Shaping a nanobody against a bacterial pterin dehydratase

A tyrosine, with its broad aromatic ring, stands out among the helices of the target, a putative bacterial pterin-4-alpha-carbinolamine dehydratase. A script changed a nanobody directed at this surface, making each mutant from the running best and comparing the two. All structures and outcomes came from computational prediction, and none was measured. Numbering is sequential along each chain, not by an antibody scheme.

Target sequence: MPETLNPQQFNDLDNWDVDEKGQKISRSFKFKDFKEAWAFMSKCADYAEKMDHHPEWSNVYNKVEVTLTTHDAGGLTQKDLHLAQAMNSFSG

Starting nanobody: QVQLQESGGGLVQPGGSLRLSCAASGLSSEILSLSWYRQAPGKERELVATTFGEGGPTQYADSVKGRFTISRDNAKNTVSLQMNSLKPEDTAVYYCNLWAKRRGKVYHYWGQGTQVTVSS

In the starting model, the nanobody's CDR1 loop met the target's Tyr47, Lys50 and Met51. CDR2 lay against Tyr47, Ala86, Ser89 and Phe90, while CDR3 reached from Glu49 to Met51 and across to Gln78, Lys79 and His82.

The first mutant changed glycine 55 to phenylalanine in CDR2, where the glycine had no steady contact with the target. Predicted affinity was essentially unchanged, and the starting design remained the running best. The nanobody's Phe52 picked up the target's Gln85, but the new ring found no lasting partner, probably because it sat too far away.

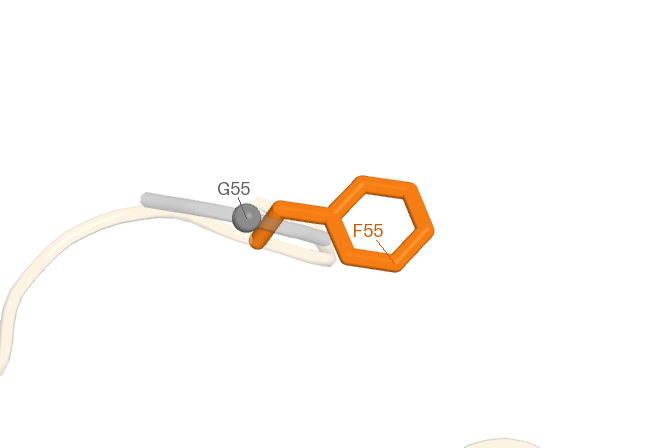
Glycine 55 to phenylalanine, with the old residue in gray and the new in orange; target residues, blue in other close-ups, are too distant to appear. Each close-up shows one of several predicted models, with close polar atoms joined by dashes; some don't hold up in repeat predictions, and the text doesn't count them.

Nearby, the nanobody's Pro57 rested against the target's Ser89 and Phe90. Changing proline 57 to tyrosine left the ranking about level, and the change was dropped. The tyrosine kept Phe90 and reached the target's Lys43, but both it and the nanobody's Gln59 lost Ser89. Gains and losses may have cancelled.

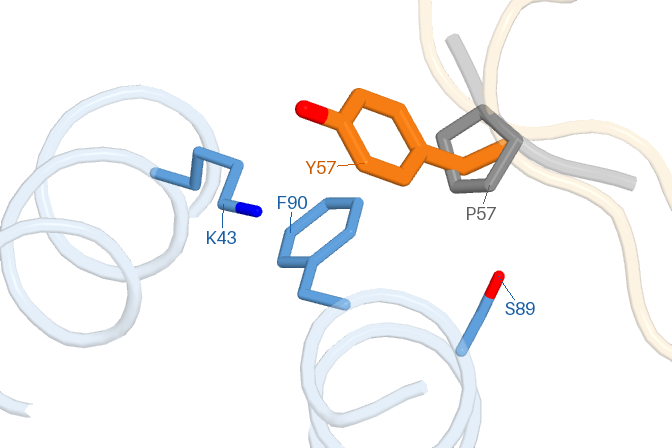
Proline 57 to tyrosine, with the target's Lys43, Ser89 and Phe90.

Another mutant changed proline 57 to isoleucine at that same contact with Ser89 and Phe90. It too made little predicted difference and was set aside. Isoleucine kept both partners, and the nanobody's Gln59 gained a hydrogen bond to Ser89. The position appeared to tolerate quite different shapes.

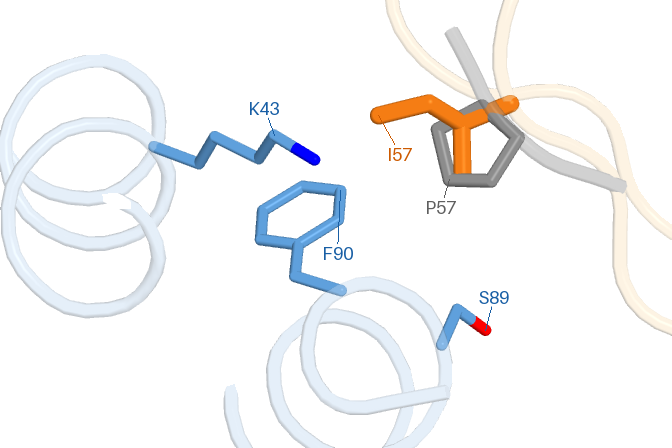
Proline 57 to isoleucine, beside the target's Lys43, Ser89 and Phe90.

Three changes then came together: leucine 32 to tryptophan, phenylalanine 52 to histidine and valine 106 to threonine. In CDR1, Leu32 had lain against the target's Tyr47, Lys50 and Met51, with a backbone hydrogen bond to Tyr47. Phe52 had touched Tyr47, Ala86 and Ser89, and Val106 in CDR3 had touched Met51. The mutant ranked lower and was discarded. No reliable binding pose emerged. Added bulk or added polarity could have disturbed these greasy contacts, but no single change could be blamed.

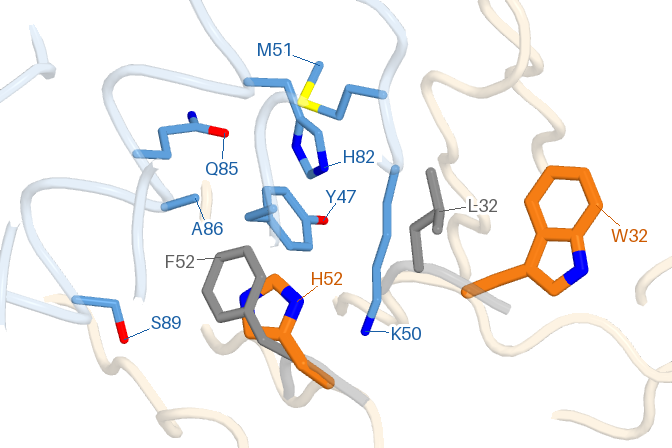
Phenylalanine 52 to histidine and leucine 32 to tryptophan, overlaid on the earlier pose near the target's Tyr47, Met51 and Ala86.

Changing leucine 32 to glycine removed the side chain that met the target's Tyr47, Lys50 and Met51. This was predicted to diminish binding greatly, and it was not kept. The nanobody could not be placed with confidence. Glycine likely left the hydrophobic patch uncovered and may also have loosened the loop.

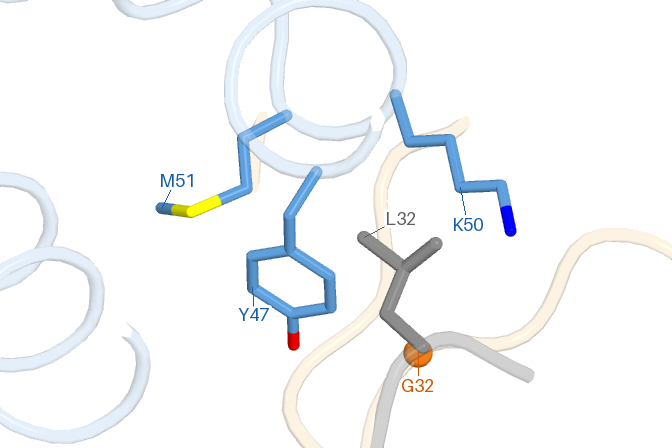
Leucine 32 to glycine, superimposed on the earlier pose with the target's Tyr47, Lys50 and Met51.

The next mutant combined leucine 32 to tryptophan, threonine 58 to tyrosine and tryptophan 99 to tyrosine. Leu32 had covered the Tyr47 patch, Thr58 in CDR2 had only grazed the target's Ser89, and Trp99 in CDR3 had spanned its Met51, Gln78, Lys79 and His82. Predicted affinity was far lower, so the starting design stood. The pose was uncertain, and reshaping two large contacts at once was a plausible but unproven cause.

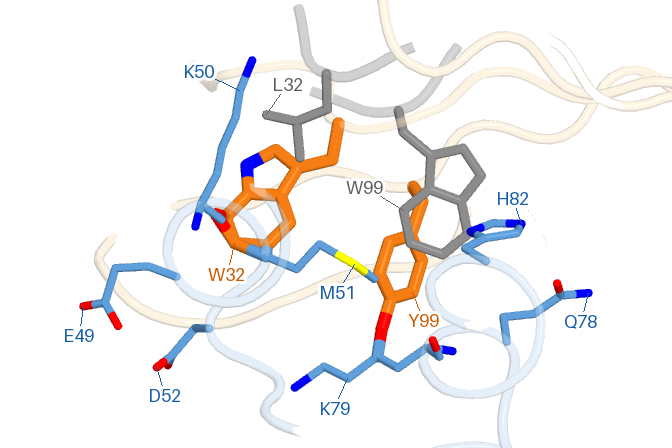
Leucine 32 to tryptophan and tryptophan 99 to tyrosine, among target residues including Lys50, Met51, Gln78 and His82.

In CDR3, Lys101 leaned on the target's Lys50 and hydrogen bonded to the backbone of Glu49 and Lys50. Changing lysine 101 to serine was predicted to boost binding, and this mutant became the running best. Serine kept the contact and hydrogen bond with Lys50 but lost Glu49, while the nanobody's Glu30 settled against Lys50. A small polar group apparently sufficed here, though the contacts did not fully explain the gain.

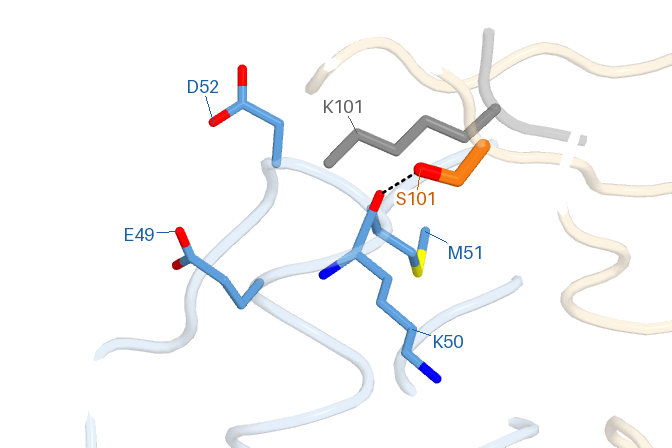
Lysine 101 to serine, with the target's Glu49, Lys50, Met51 and Asp52.

With Ser101 in place, a mutant changed histidine 108 to glutamine at a CDR3 position resting against the target's Gln78. It ranked lower and was not adopted. The glutamine only brushed Gln78, and the nanobody's Trp99 lost the target's Met51. In this setting, the looser fit of CDR3 seemed to outweigh the separation of two like charges, the nanobody's Glu46 and the target's Asp12.

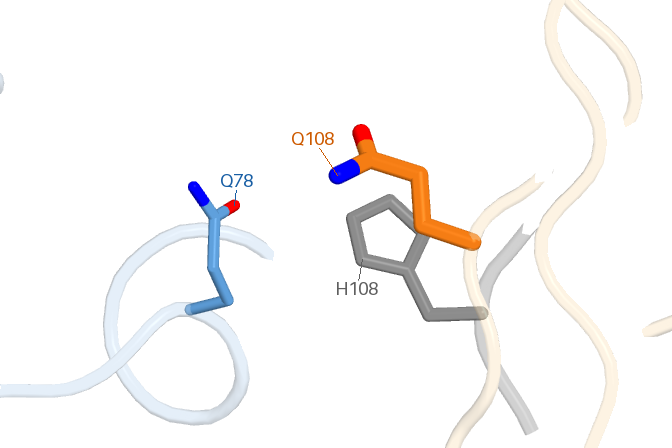
Histidine 108 to glutamine, next to the target's Gln78.

Glu30 in CDR1 lay along the target's Lys50 and formed a salt bridge with it. Changing glutamate 30 to methionine was expected to reduce affinity, and the glutamate stayed. Methionine still touched Lys50 but could not pair with its charge, and the nanobody's Trp99 slipped off the target's Met51. Either loss might have contributed.

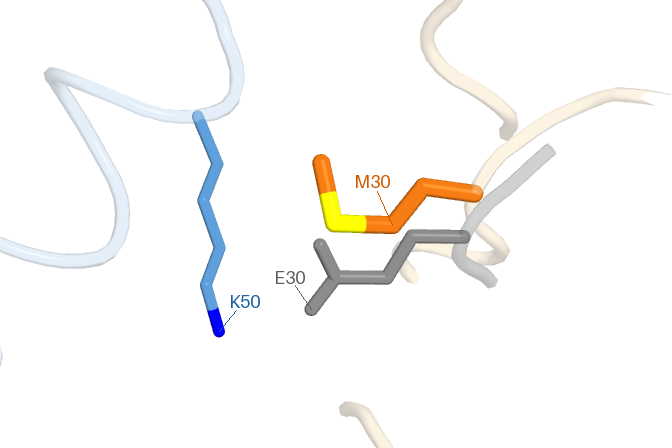
Glutamate 30 to methionine, beside the target's Lys50.

A mutant then changed leucine 32 to isoleucine. In the running best, the leucine touched the target's Tyr47 and Lys50 and hydrogen bonded to Tyr47 through its backbone. The two ranked about equally, and leucine was retained. Isoleucine met Tyr47 and Met51 without that bond. The nanobody also lost its Glu30 salt bridge and a hydrogen bond from Ser33 to the target's His82, while Phe52 gained His82 and Gln85. A similar-sized hydrophobic residue thus seemed acceptable, and the salt bridge dispensable when other contacts formed.

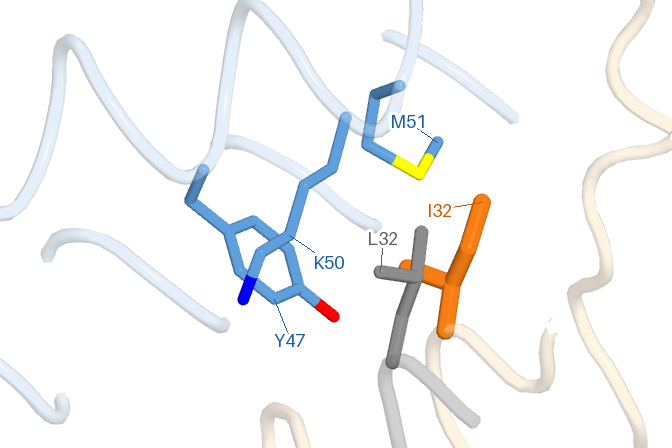
Leucine 32 to isoleucine, with the target's Tyr47, Lys50 and Met51.

The following mutant joined serine 33 to glycine, proline 57 to glycine and serine 101 to arginine. Ser33 in CDR1 had hydrogen bonded to the target's His82, Pro57 had met Ser89 and Phe90, and Ser101 had bonded to the Lys50 backbone. Together the changes were expected to enhance affinity, and all three passed into the running best. Both glycines made only faint contact, while arginine bonded to the backbone of Glu49 and Lys50. In the nanobody's framework, Tyr37 gained a hydrogen bond to the target's Gln78 and contact with Leu81, and Glu44 bonded to Asn6. The smaller residues may have let the framework approach, but no change could be credited alone.

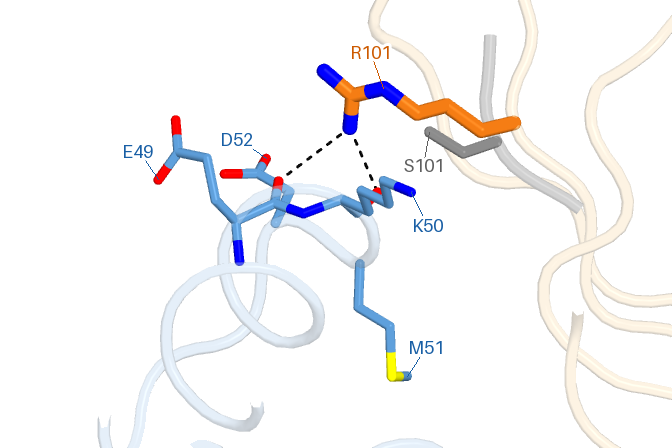
Serine 101 to arginine, with the target's Glu49, Lys50, Met51 and Asp52.

The nanobody's Phe52 now lay among the target's Tyr47, His82, Gln85, Ala86 and Ser89. Changing phenylalanine 52 to valine gave a far lower predicted affinity, and the ring was kept. Valine held Tyr47 and Ala86 and reached Phe90 but lost the rest, and the backbone bond from the nanobody's Gly56 to Ser89 disappeared. Although the nanobody's Ser35 and Thr50 made new contacts with Gln85, valine was probably too small to bridge the helices.

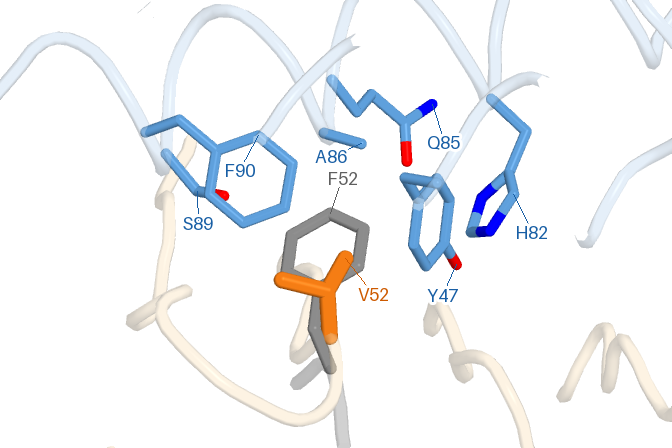
Phenylalanine 52 to valine, among the target's Tyr47, His82, Gln85, Ala86, Ser89 and Phe90.

Tryptophan 99 to tyrosine was next tried alone, replacing the residue that spanned the target's Met51, Gln78, Lys79 and His82. The mutant ranked far lower and was rejected. Tyrosine kept Met51 and His82 but lost Gln78 and Lys79, suggesting that the site called for the full breadth of tryptophan's double ring.

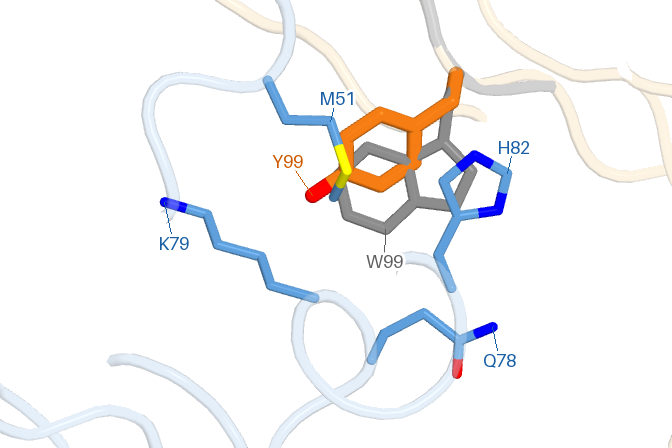
Tryptophan 99 to tyrosine, with the target's Met51, Gln78, Lys79 and His82.

Histidine 108 to glutamine returned, now in the design carrying Gly33, Gly57 and Arg101, where the histidine still rested against the target's Gln78. The change was predicted to boost binding and joined the running best. This time glutamine stayed against Gln78 and no other contact was lost. That may account for avoiding the earlier penalty, but not for the gain. The value of this change evidently depended on the surrounding sequence.

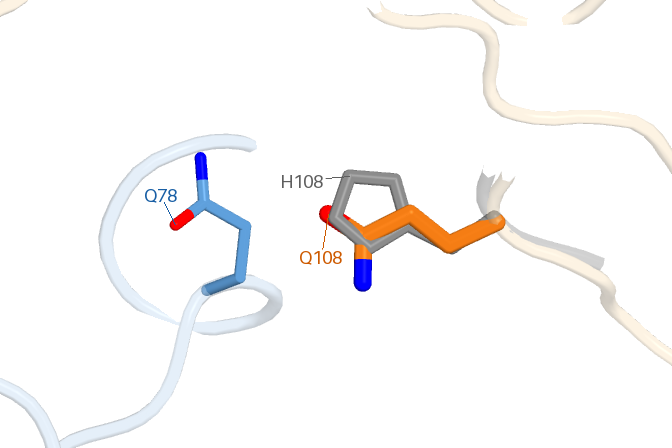
Histidine 108 to glutamine in the later background, beside the target's Gln78.

Another mutant combined glycine 33 to serine, phenylalanine 52 to leucine and arginine 101 to leucine. Gly33 had skimmed the target's Tyr47 and His82, Phe52 had reached from Tyr47 to Ser89, and Arg101 had bonded to the Glu49 and Lys50 backbone. Affinity was expected to fall sharply, and none of the changes was kept. The model found no dependable pose. Losing the ring and a hydrogen bond donor could both have mattered, but their effects were inseparable.

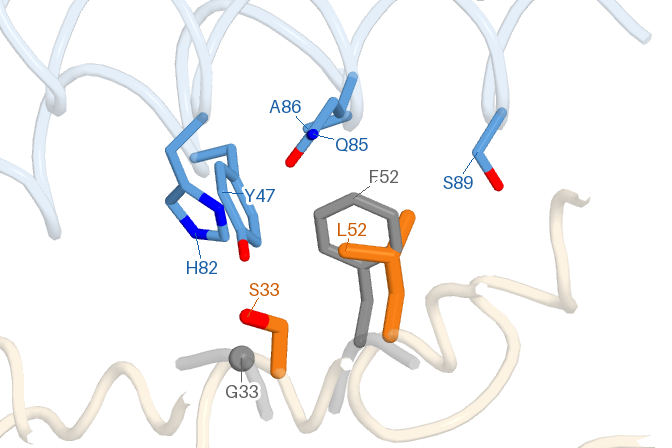
Phenylalanine 52 to leucine and glycine 33 to serine, near the target's Tyr47, His82, Gln85, Ala86 and Ser89.

Changing leucine 32 to arginine put a charge where the nanobody met the target's Tyr47, Lys50 and Met51. This was predicted to diminish binding severely, so the running best stood. The complex had no trustworthy arrangement. A long, positive side chain likely suited neither the hydrophobic patch nor the neighboring Lys50.

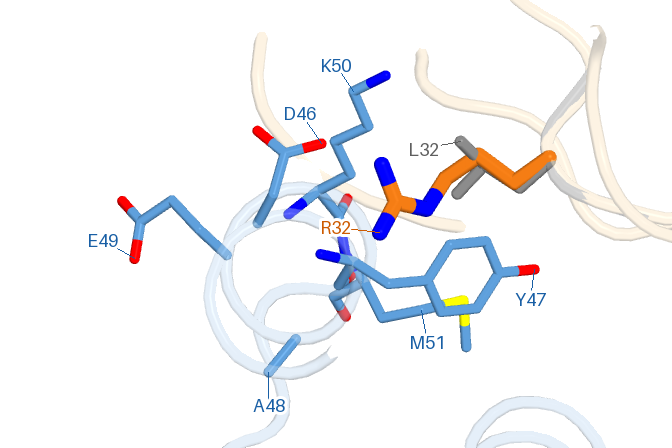
Leucine 32 to arginine, overlaid on the earlier pose along the target's Asp46 to Met51.

A further mutant changed phenylalanine 52 to leucine, tryptophan 99 to leucine and arginine 101 to glycine. The two rings had flanked the target's His82, and the arginine had held the Glu49 and Lys50 backbone. It ranked far lower and was abandoned. No pose was convincing, consistent with the cost of shrinking either ring alone, though each change's share was unknown.

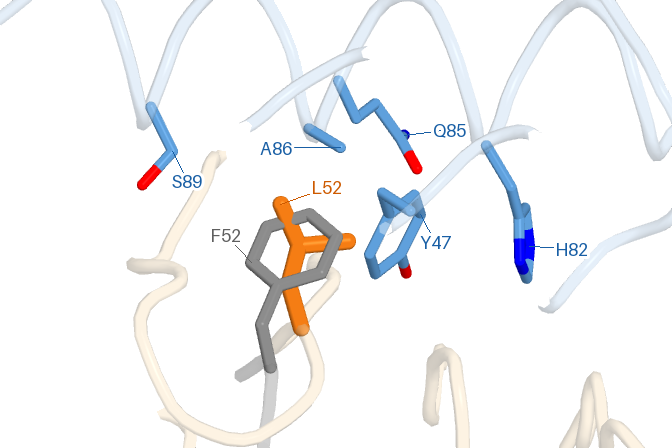
Phenylalanine 52 to leucine, with the target's Tyr47, His82, Gln85, Ala86 and Ser89.

Leucine 32 to tyrosine was then combined with threonine 50 to valine and phenylalanine 52 to aspartate. Leu32 and Phe52 had shared the target's Tyr47, while Thr50 in CDR2 had hydrogen bonded to its Gln85. Predicted affinity was much lower, and the running best was unchanged. The nanobody's placement was again unresolved. Crowding at 32, a missing hydroxyl at 50 and a charge replacing the ring at 52 were all possible causes.

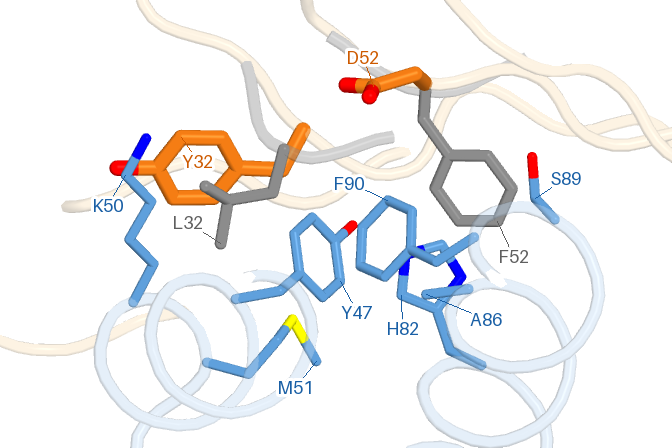
Phenylalanine 52 to aspartate and leucine 32 to tyrosine, superimposed on the earlier pose near the target's Tyr47, Met51, His82 and Ala86.

The best design overall carried four changes from the start: serine 33 to glycine, proline 57 to glycine, lysine 101 to arginine and histidine 108 to glutamine. It ranked far higher than the starting nanobody, and its interface was predicted with confidence.

Final nanobody: QVQLQESGGGLVQPGGSLRLSCAASGLSSEILGLSWYRQAPGKERELVATTFGEGGGTQYADSVKGRFTISRDNAKNTVSLQMNSLKPEDTAVYYCNLWARRRGKVYQYWGQGTQVTVSS

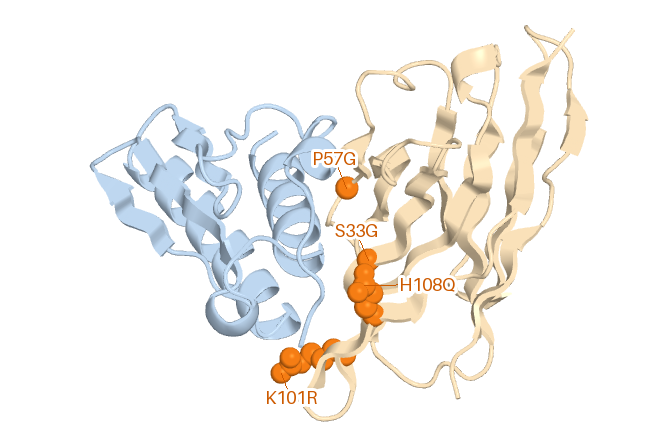
The final complex, with the target in pale blue, the nanobody in pale orange and the changed side chains as orange spheres.

For this target, the predictions favored three hydrophobic anchors on the nanobody: leucine or isoleucine at 32 against the target's Tyr47 and Met51, phenylalanine at 52 between Tyr47 and the helix bearing His82 to Ser89, and tryptophan at 99 across Met51, Gln78, Lys79 and His82. Around them, they favored glutamate at 30 facing the target's Lys50 and a hydrogen bond donor at 101 for the nearby target backbone. Glycines at 33 and 57, arginine at 101 and glutamine at 108 were favored as a set, in a pose where the framework's Tyr37 and Glu44 also engaged the target. The predictions argued against shrinking either aromatic anchor or putting glycine or arginine at 32. Large rings at 32 also fared poorly, though only tested in combination, and extra bulk at 55 or 57 brought no predicted benefit.